# A minibinder against an Actinomycetes PmoA family protein

## The starting design and its seat

The starting design was a helical minibinder of 69 residues, directed at a PmoA family protein from Actinomycetes.

Starting binder: RELSPELRGEMQEMAFSLQDSVAEYREKGLSEGQVEAFAESFKRRMANILMRLAGDDDEDVAELFYELF

Target: MILCPSSDSSDSLKLSRDEASFGLTAHGVELLRYTFRSDTAPSECPAPHLHPLRTLAGQVVSANRPHDHRWHKGLTMTLSHVSGQNFWGGPTFDATAPGHGYVQLDNVGCLRHEGFDELECDGRELRLTERLTWLTARGEEWFTEVRTLRVHDVDATAGAWTLRFGSVLTNVSGRDLEIGSPTTAGRPAAGYTGLFWRGPRDMTHGSVLADGDLEGGEVMGRTAAWLAYSSPHDEVDAASTLVFEQDPDEEGTTHWFVRSEPFPAVAPSPAFHEELVLPAGDALRRHSRIVVADGLWDRAAVTGYLKEHPW

Here is the predicted structure of the unmutated complex.
Amino acid sequence: MILCPSSDSSDSLKLSRDEASFGLTAHGVELLRYTFRSDTAPSECPAPHLHPLRTLAGQVVSANRPHDHRWHKGLTMTLSHVSGQNFWGGPTFDATAPGHGYVQLDNVGCLRHEGFDELECDGRELRLTERLTWLTARGEEWFTEVRTLRVHDVDATAGAWTLRFGSVLTNVSGRDLEIGSPTTAGRPAAGYTGLFWRGPRDMTHGSVLADGDLEGGEVMGRTAAWLAYSSPHDEVDAASTLVFEQDPDEEGTTHWFVRSEPFPAVAPSPAFHEELVLPAGDALRRHSRIVVADGLWDRAAVTGYLKEHPW
Amino acid sequence: RELSPELRGEMQEMAFSLQDSVAEYREKGLSEGQVEAFAESFKRRMANILMRLAGDDDEDVAELFYELF
């Protein structure tokens, strides 16, 4: 539902959509734009993605196709290494490559939007169910995906809103698929795969906090129930916080990929240190929650919020 | 110069990103002068970032980055 009789004080979400994207607006701020039909170059792994992401204060907390990494796509689901295929974009890390490590291969796939089974906004929540196909560089269908997005707990007083991103990837390739990362391929401390958040460079050198009294660079490659990235924005008098969690009932182990320089990035990786094998017909199930908030949240603010908003 | 594996990986990725950007801009009809200006600005910005990661004292890091192009 869009409005109530006293709409000048309501927390109304508004959905706007065209043939390639939709935007979600609250309190005059577009909180997110989801591009479900991307037309970027094949070498970038064209894929549905979220950008811009904004706090309720209007600060952009994502970057898309930045000059340092044209294949980074705000917030999106990726698999950097899958049995020789690259559902991430750009070059692939190969420890056997002469003199370099990263090489551009003819192995970059794409994610194709097949349709929405649900796309509803009732003024308080967004609920989306999307069907996708993951295609190899040669056009082979290796995964089907059921993607879910939900936006809820939009609270202008607290200055925070919540995004849930769910992905159920079914292996339809007819064979076992090995899912890894640049670290399983030999690059230390580079286990990114899975859901990936690329932050704007104006949030570089932000504060990283994680459950278990972990902070900063010590979070890289570790487990934790949550990870929070907080930063001022370099050129305006404002700050933002993102808090990341995985479903506590999720199978497997999530290790965090996190960087505060040379740009902000977070990935709750399902294959940081070790490859996982997904048998034909089986599904990989990932479900993240992200709180997007105004201001700098310290550990007490994060833990207080999460206690009030359990998974 | 011998770079850490992590710093070398970053340089390689940034170099590929520049190649993609230049190709796109040529397809969109930017002149060679415009493309060269973009590429030079990009290289300067990325070299400065890489020098900060490498510990600040190494013009060789910037020069090595330019050699990748």
């Amino acid at each position: 539902m869009i409005l109530c009789p006293s709409s000048d004080s309501s927390d109304s979400l508004k959905l706007s959509r065209d043939e390639a994207s939709f935007g979600l607006t609250a309190h005059g701020v577009e909180l997110l734009r989801y591009t479900f039909r991307s037309d970027t170059a094949p070498s970038e792994c064209p894929a549905p993605h979220l950008h811009p992401l904004r706090t309720l204060a209007g600060q952009v907390v994502s970057a898309n196709r930045p000059h340092d990494h044209r294949w980074h796509k705000g917030l999106t689901m990726t698999l950097s290494h899958v049995s020789g295929q690259n559902f991430w974009g750009g070059p692939t890390f190969d420890a056997t490559a002469p003199g370099h490590g990263y090489v551009q291969l003819d192995n970059v796939g794409c994610l194709r939007h097949e349709g929405f089974d649900e796309l509803e906004c009732d003024g308080r929540e967004l609920r989306l169910t999307e069907r996708l196909t993951w295609l190899t560089a040669r056009g082979e269908e290796w995964f089907t995906e059921v993607r879910t997005l939900r936006v809820h707990d939009v609270d202008a007083t607290a200055g925070a809103w919540t995004l849930r991103f769910g992905s159920v990837l079914t292996n339809v390739s007819g064979r076992d698929l090995e899912i890894g990362s640049p670290t399983t391929a030999g690059r230390p401390a580079a286990g990114y795969t899975g859901l990936f958040w690329r932050g704007p460079r104006d949030m570089t050198h932000g504060s990283v906090l994680a459950d278990g009294d972990l902070e900063g660079g010590e979070v890289m490659g570790r487990t934790a129930a949550w990870l929070a990235y907080s930063s001022p924005h370099d050129e305006v008098d404002a700050a933002s916080t993102l808090v990341f969690e995985q479903d506590p009932d999720e199978e497997g182990t999530t290790h965090w990929f996190v960087r505060s320089e040379p740009f902000p990035a977070v990935a709750p990786s399902p294959a940081f240190h070790e490859e996982l094998v997904l048998p034909a017909g089986d599904a990989l199930r990932r479900h993240s929650r992200i709180v997007v908030a105004d201001g700098l949240w310290d550990r007490a603010a994060v833990t207080g919020y999460l206690k009030e908003h359990p998974w | 110069r011998e770079l850490s594996p992590e710093l070398r990986g970053e340089m390689q990725e940034m170099a590929f990103s520049l190649q993609d950007s230049v190709a796109e801009y040529r397809e969109k009809g930017l002149s060679e002068g415009q493309v060269e200006a973009f590429a030079e600005s990009f290289k300067r910005r990325m070299a400065n970032i890489l020098m900060r990661l490498a510990g600040d004292d190494d013009e060789d890091v910037a020069e090595l980055f330019y050699e990748l192009f």

All structures and outcomes here are computational predictions, and no effect on binding has been measured experimentally.

Binder helix 1 lay along target loop residues H67 to W71 and reached target Y102, while its glutamates paired with target R65, R70, R187 and R259. Helix 2 rested hydrophobic side chains against target H67, D68 and P262. Each step mutated the working design, the best binder up to that point, and was compared with it.

## Helix 1 and the target's Y102 loop

Step 1 was E10->D/F16->K. Binder E10 had formed salt bridges with target R187 and R259, and F16 had lain against target P91, Y102, V103 and Q104. The variant ranked far worse and could not be placed reliably. A shorter acid may have fallen short of the arginines, or lysine may have replaced the aromatic ring poorly.

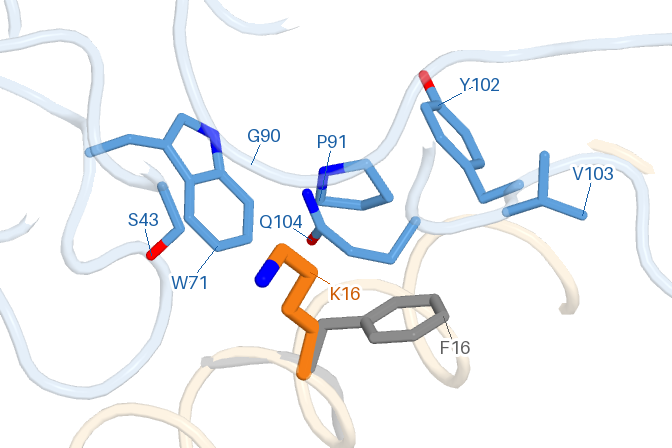
F16->K overlaid on the earlier pose near target P91, Y102, V103 and Q104, with the old side chain gray, the new one orange and target residues blue. In every panel, a dashed line is a polar contact in that particular model; some don't hold up in repeat predictions, and the text doesn't count them.

In step 2, Q12->Y/Y25->Q changed a glutamine that touched target Y102 and hydrogen-bonded to its backbone, and a tyrosine that grazed target H67 and R70. The predicted effect was strongly negative, with no dependable binding mode. Loss of the backbone bond was a plausible cause, though neither mutation was tested alone.

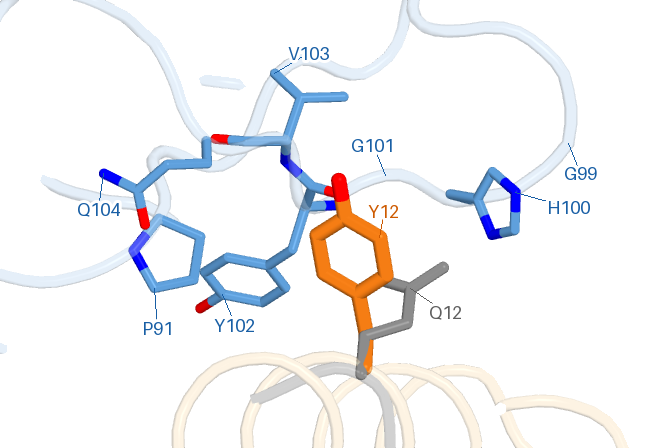
Q12->Y overlaid on the earlier pose beside target G101, Y102 and V103.

## The two helices around target H67 to W71

Step 3, F42->M/M46->F, exchanged side chains on helix 2, where F42 had contacted target H67 and M46 target D68. The swap was predicted to boost binding greatly and became the working design. M42 kept the H67 contact, and F46 reached both H67 and D68. The ring probably covered this loop better from position 46, with flexible methionine fitting beside it, but the gain belonged to the pair.

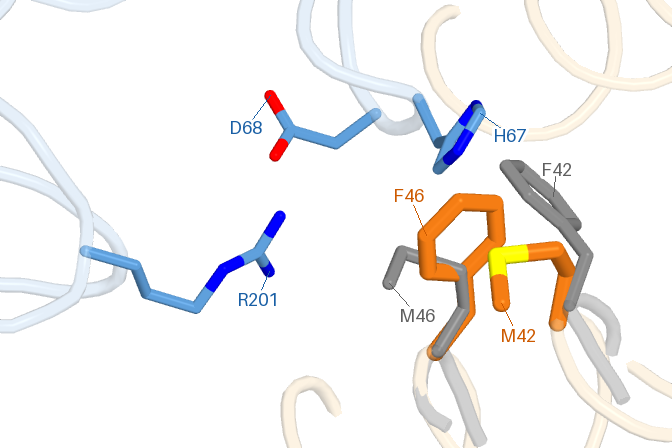
F42->M/M46->F with target H67, D68 and R201.

Step 4 introduced E10->T/E13->D. Both binder glutamates had paired with target R187; E10 also reached target R259, and E13 lay against target H69, W71 and Y102. The result ranked far worse, its position unresolved. Removing one charge and shortening the other side chain likely disrupted the arginine pairing.

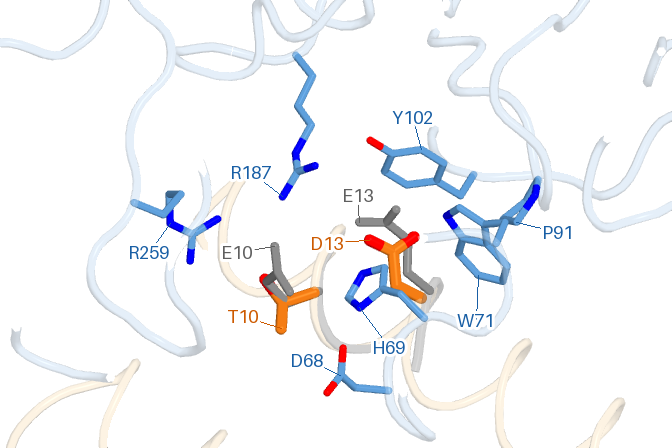
E10->T/E13->D overlaid on the earlier pose among target H69, W71, Y102, R187 and R259.

For step 5, S21->T/R52->K replaced a serine hydrogen-bonded to target R70 and an arginine hydrogen-bonded to target H205. The ranking was essentially unchanged, and the pair was not kept. T21 retained its bond and added packing against R70, while K52 had no lasting contact. Either both changes mattered little or they offset each other.

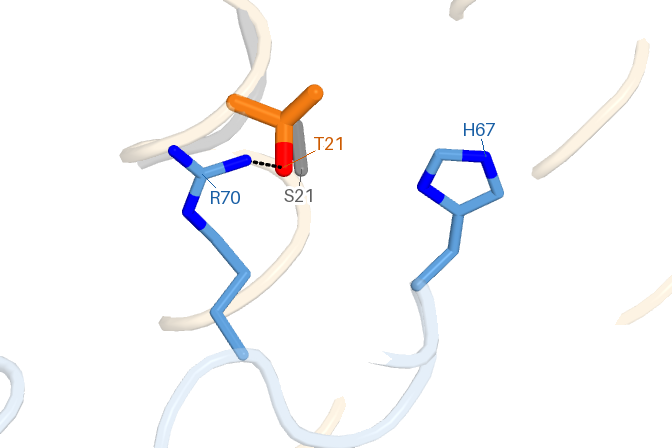
S21->T beside target H67 and R70.

Step 6 applied M42->Q/I49->K to binder residues that had rested on target H67 and P262, respectively. It was predicted to diminish binding sharply, and no reliable complex emerged. Polar or charged side chains presumably packed less well against these two rings.

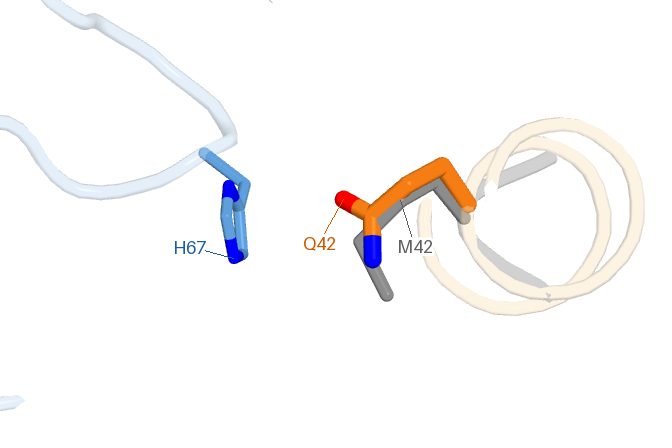
M42->Q overlaid on the earlier pose next to target H67.

Step 7, S21->T/R52->T, again changed the binder's hydrogen-bond partners of target R70 and H205. The predicted effect was neutral, so the working design stood. T21 bonded to and leaned on R70, and T52 made no stable contact. With a second replacement tolerated, the bond to H205 appeared dispensable, at least alongside T21.

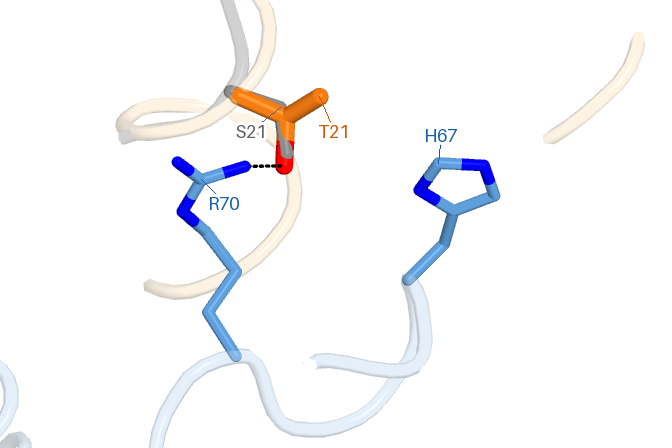
S21->T with target R70 and H67.

Step 8 combined Q12->R/E13->A. Binder Q12 had touched target G101 and Y102, bonding to the latter's backbone, while E13 had bridged to target R187 amid H69, W71 and Y102. This variant ranked far worse and lacked a trustworthy placement. Alanine could supply neither the charge nor the reach of glutamate, and arginine may have fitted the glutamine site poorly.

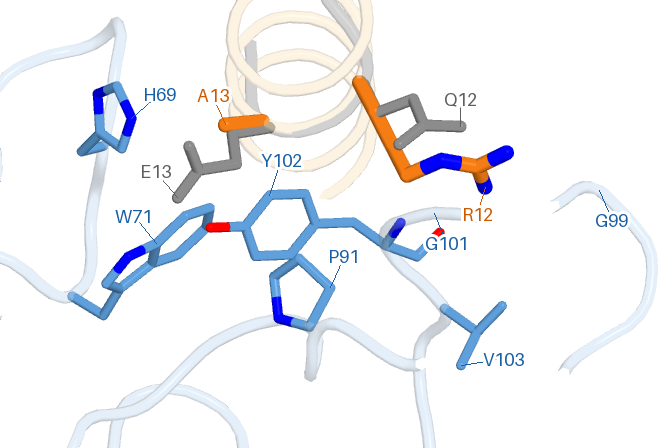
Q12->R/E13->A overlaid on the earlier pose near target H69, W71, G101 and Y102.

## Positions off the contact face

In step 9, L7->V/L64->Q altered leucines on binder helices 1 and 3, neither in steady contact with the target. The variant ranked better and became the working design. The new residues also stayed out of contact, although binder E10 gained a hydrogen bond to target H69. A small shift in helix seating was possible, but contacts at the mutated sites did not explain the result.

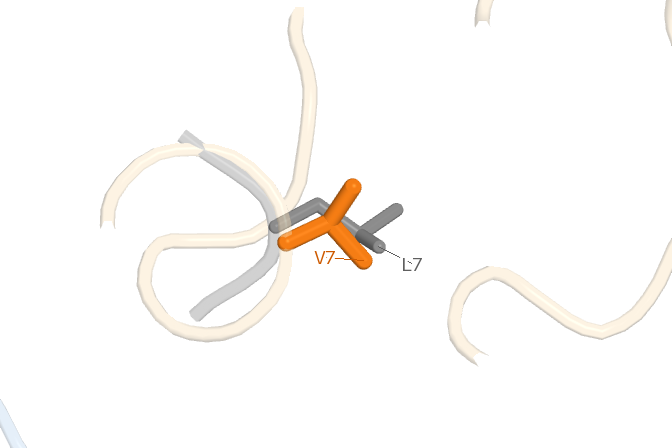
L7->V, with no target residue near enough to be drawn.

## The target's arginines and neighboring loops

Step 10 was E24->L/F46->N. Binder E24 had formed salt bridges with target R65 and R70, close to the like-charged target E44, and F46 had covered target H67 and D68. The predicted effect was negative. L24 only brushed the arginines and N46 scarcely reached D68, though binder E6 gained packing on target R259. The lost salt bridges and aromatic contact apparently outweighed any relief from repulsion.

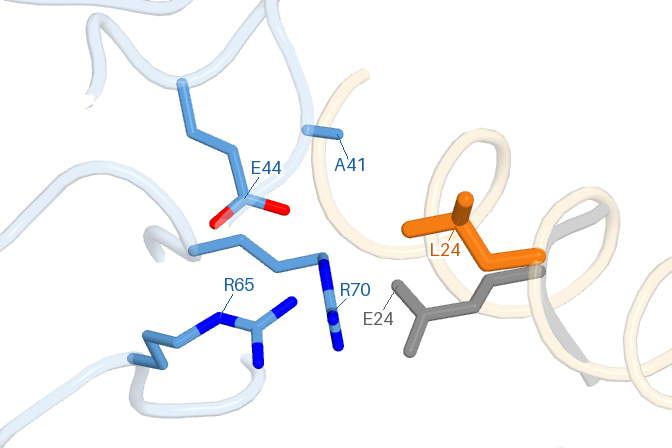
E24->L among target E44, R65 and R70.

Step 11 made the mutations E10->M/S17->D. Binder E10 had engaged target H69, R187 and R259. S17 had hydrogen-bonded to the backbone of target H67, H69 and R70 while nestling against D68 and W71. The pair was predicted to diminish binding greatly and gave no credible arrangement. Besides the loss of E10's charge, aspartate probably crowded the serine's niche and brought an acid near target D68.

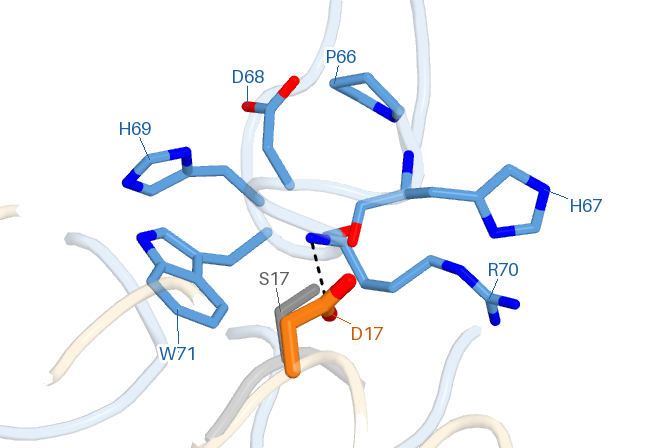
S17->D against the target loop from P66 to W71.

Step 12, F38->Y/L53->R, changed helix 2 residues that had contacted target H67 and P262, respectively. It ranked far worse, and its placement was uncertain. An added hydroxyl, a new charge or both may have upset the hydrophobic face of this helix.

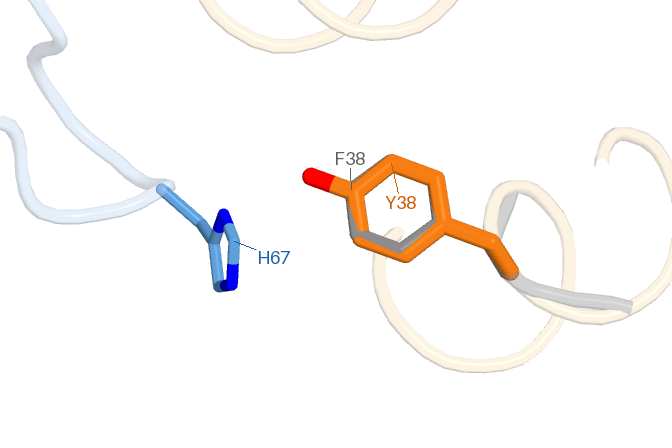
F38->Y overlaid on the earlier pose beside target H67.

In step 13, E10->Q/S21->T replaced the glutamate held by target H69, R187 and R259 and the serine that bonded to and touched target R70. The predicted effect was strongly negative, with no settled pose. Because S21->T had been tolerated in steps 5 and 7, E10->Q was the likelier cause. Glutamine is close to glutamate in size, which suggested that the charge itself mattered.

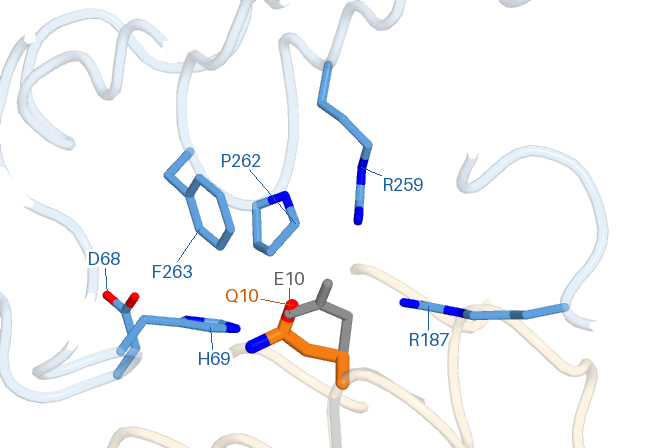
E10->Q overlaid on the earlier pose near target H69, R187 and R259.

Step 14 paired E10->R/F16->Y, altering the same arginine-bound glutamate and the ring that lay on target P91 and Y102 to Q104. The variant ranked far worse and could not be positioned with confidence. Arginine would likely have been repelled by target R187 and R259, so the effect of tyrosine remained unknown.

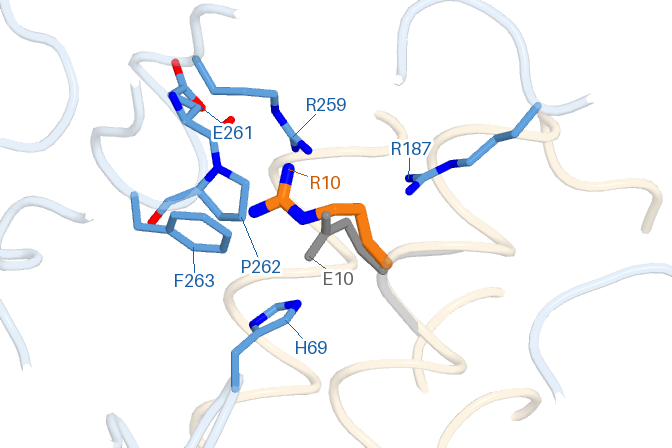
E10->R overlaid on the earlier pose among target H69, R187, R259 and E261.

Step 15, E10->G/F38->S, replaced the binder's partner for target H69, R187 and R259 along with a ring that touched target H67. It was predicted to diminish binding severely, and no dependable complex resulted. Lost salt bridges, lost packing and glycine's tendency to loosen helices could all have contributed.

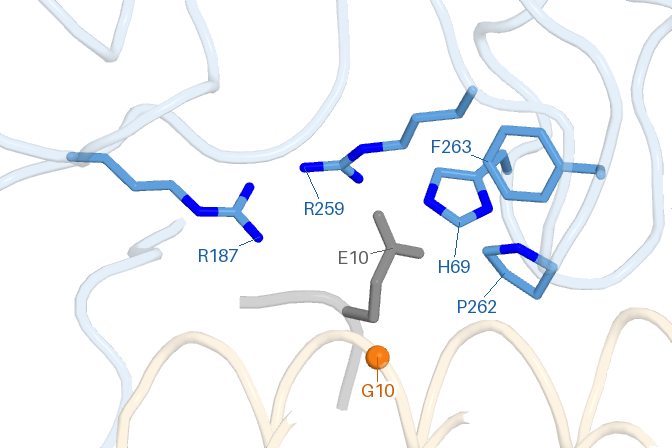
E10->G with target H69, R187, R259, P262 and F263.

## The interface as a whole

The best design came from step 9. It carried L7->V/F42->M/M46->F/L64->Q, ranked far better than the start and had a confidently modeled interface.

Final binder: RELSPEVRGEMQEMAFSLQDSVAEYREKGLSEGQVEAFAESMKRRFANILMRLAGDDDEDVAEQFYELF

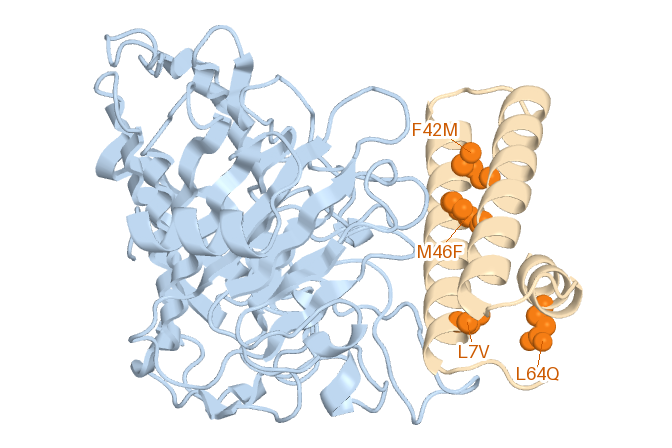
The final complex, with the target pale blue, the binder pale orange and side chains that differ from the start shown as orange spheres.

On binder helix 1, the predictions favored glutamate at position 10, facing target R187 and R259. Every variant that replaced it ranked far worse, although each carried a second mutation. The losses were likewise shared between mutations elsewhere, but they pointed toward keeping E13 near target R187, E24 near target R65 and R70, Q12 and aromatic F16 at the target's Y102 loop, and a small hydrogen-bonding serine at 17.

On helix 2, the predictions favored a hydrophobic face: F38, M42 and F46 over the target's H67 and D68 patch, and I49 and L53 on target P262. Binder position 21 accepted threonine, position 52 accepted lysine or threonine, and V7 with Q64 was preferred away from the interface. The predictions argued against shortening, neutralizing or reversing the key glutamates, putting an acid at 17, and placing polar or charged side chains at the hydrophobic contacts.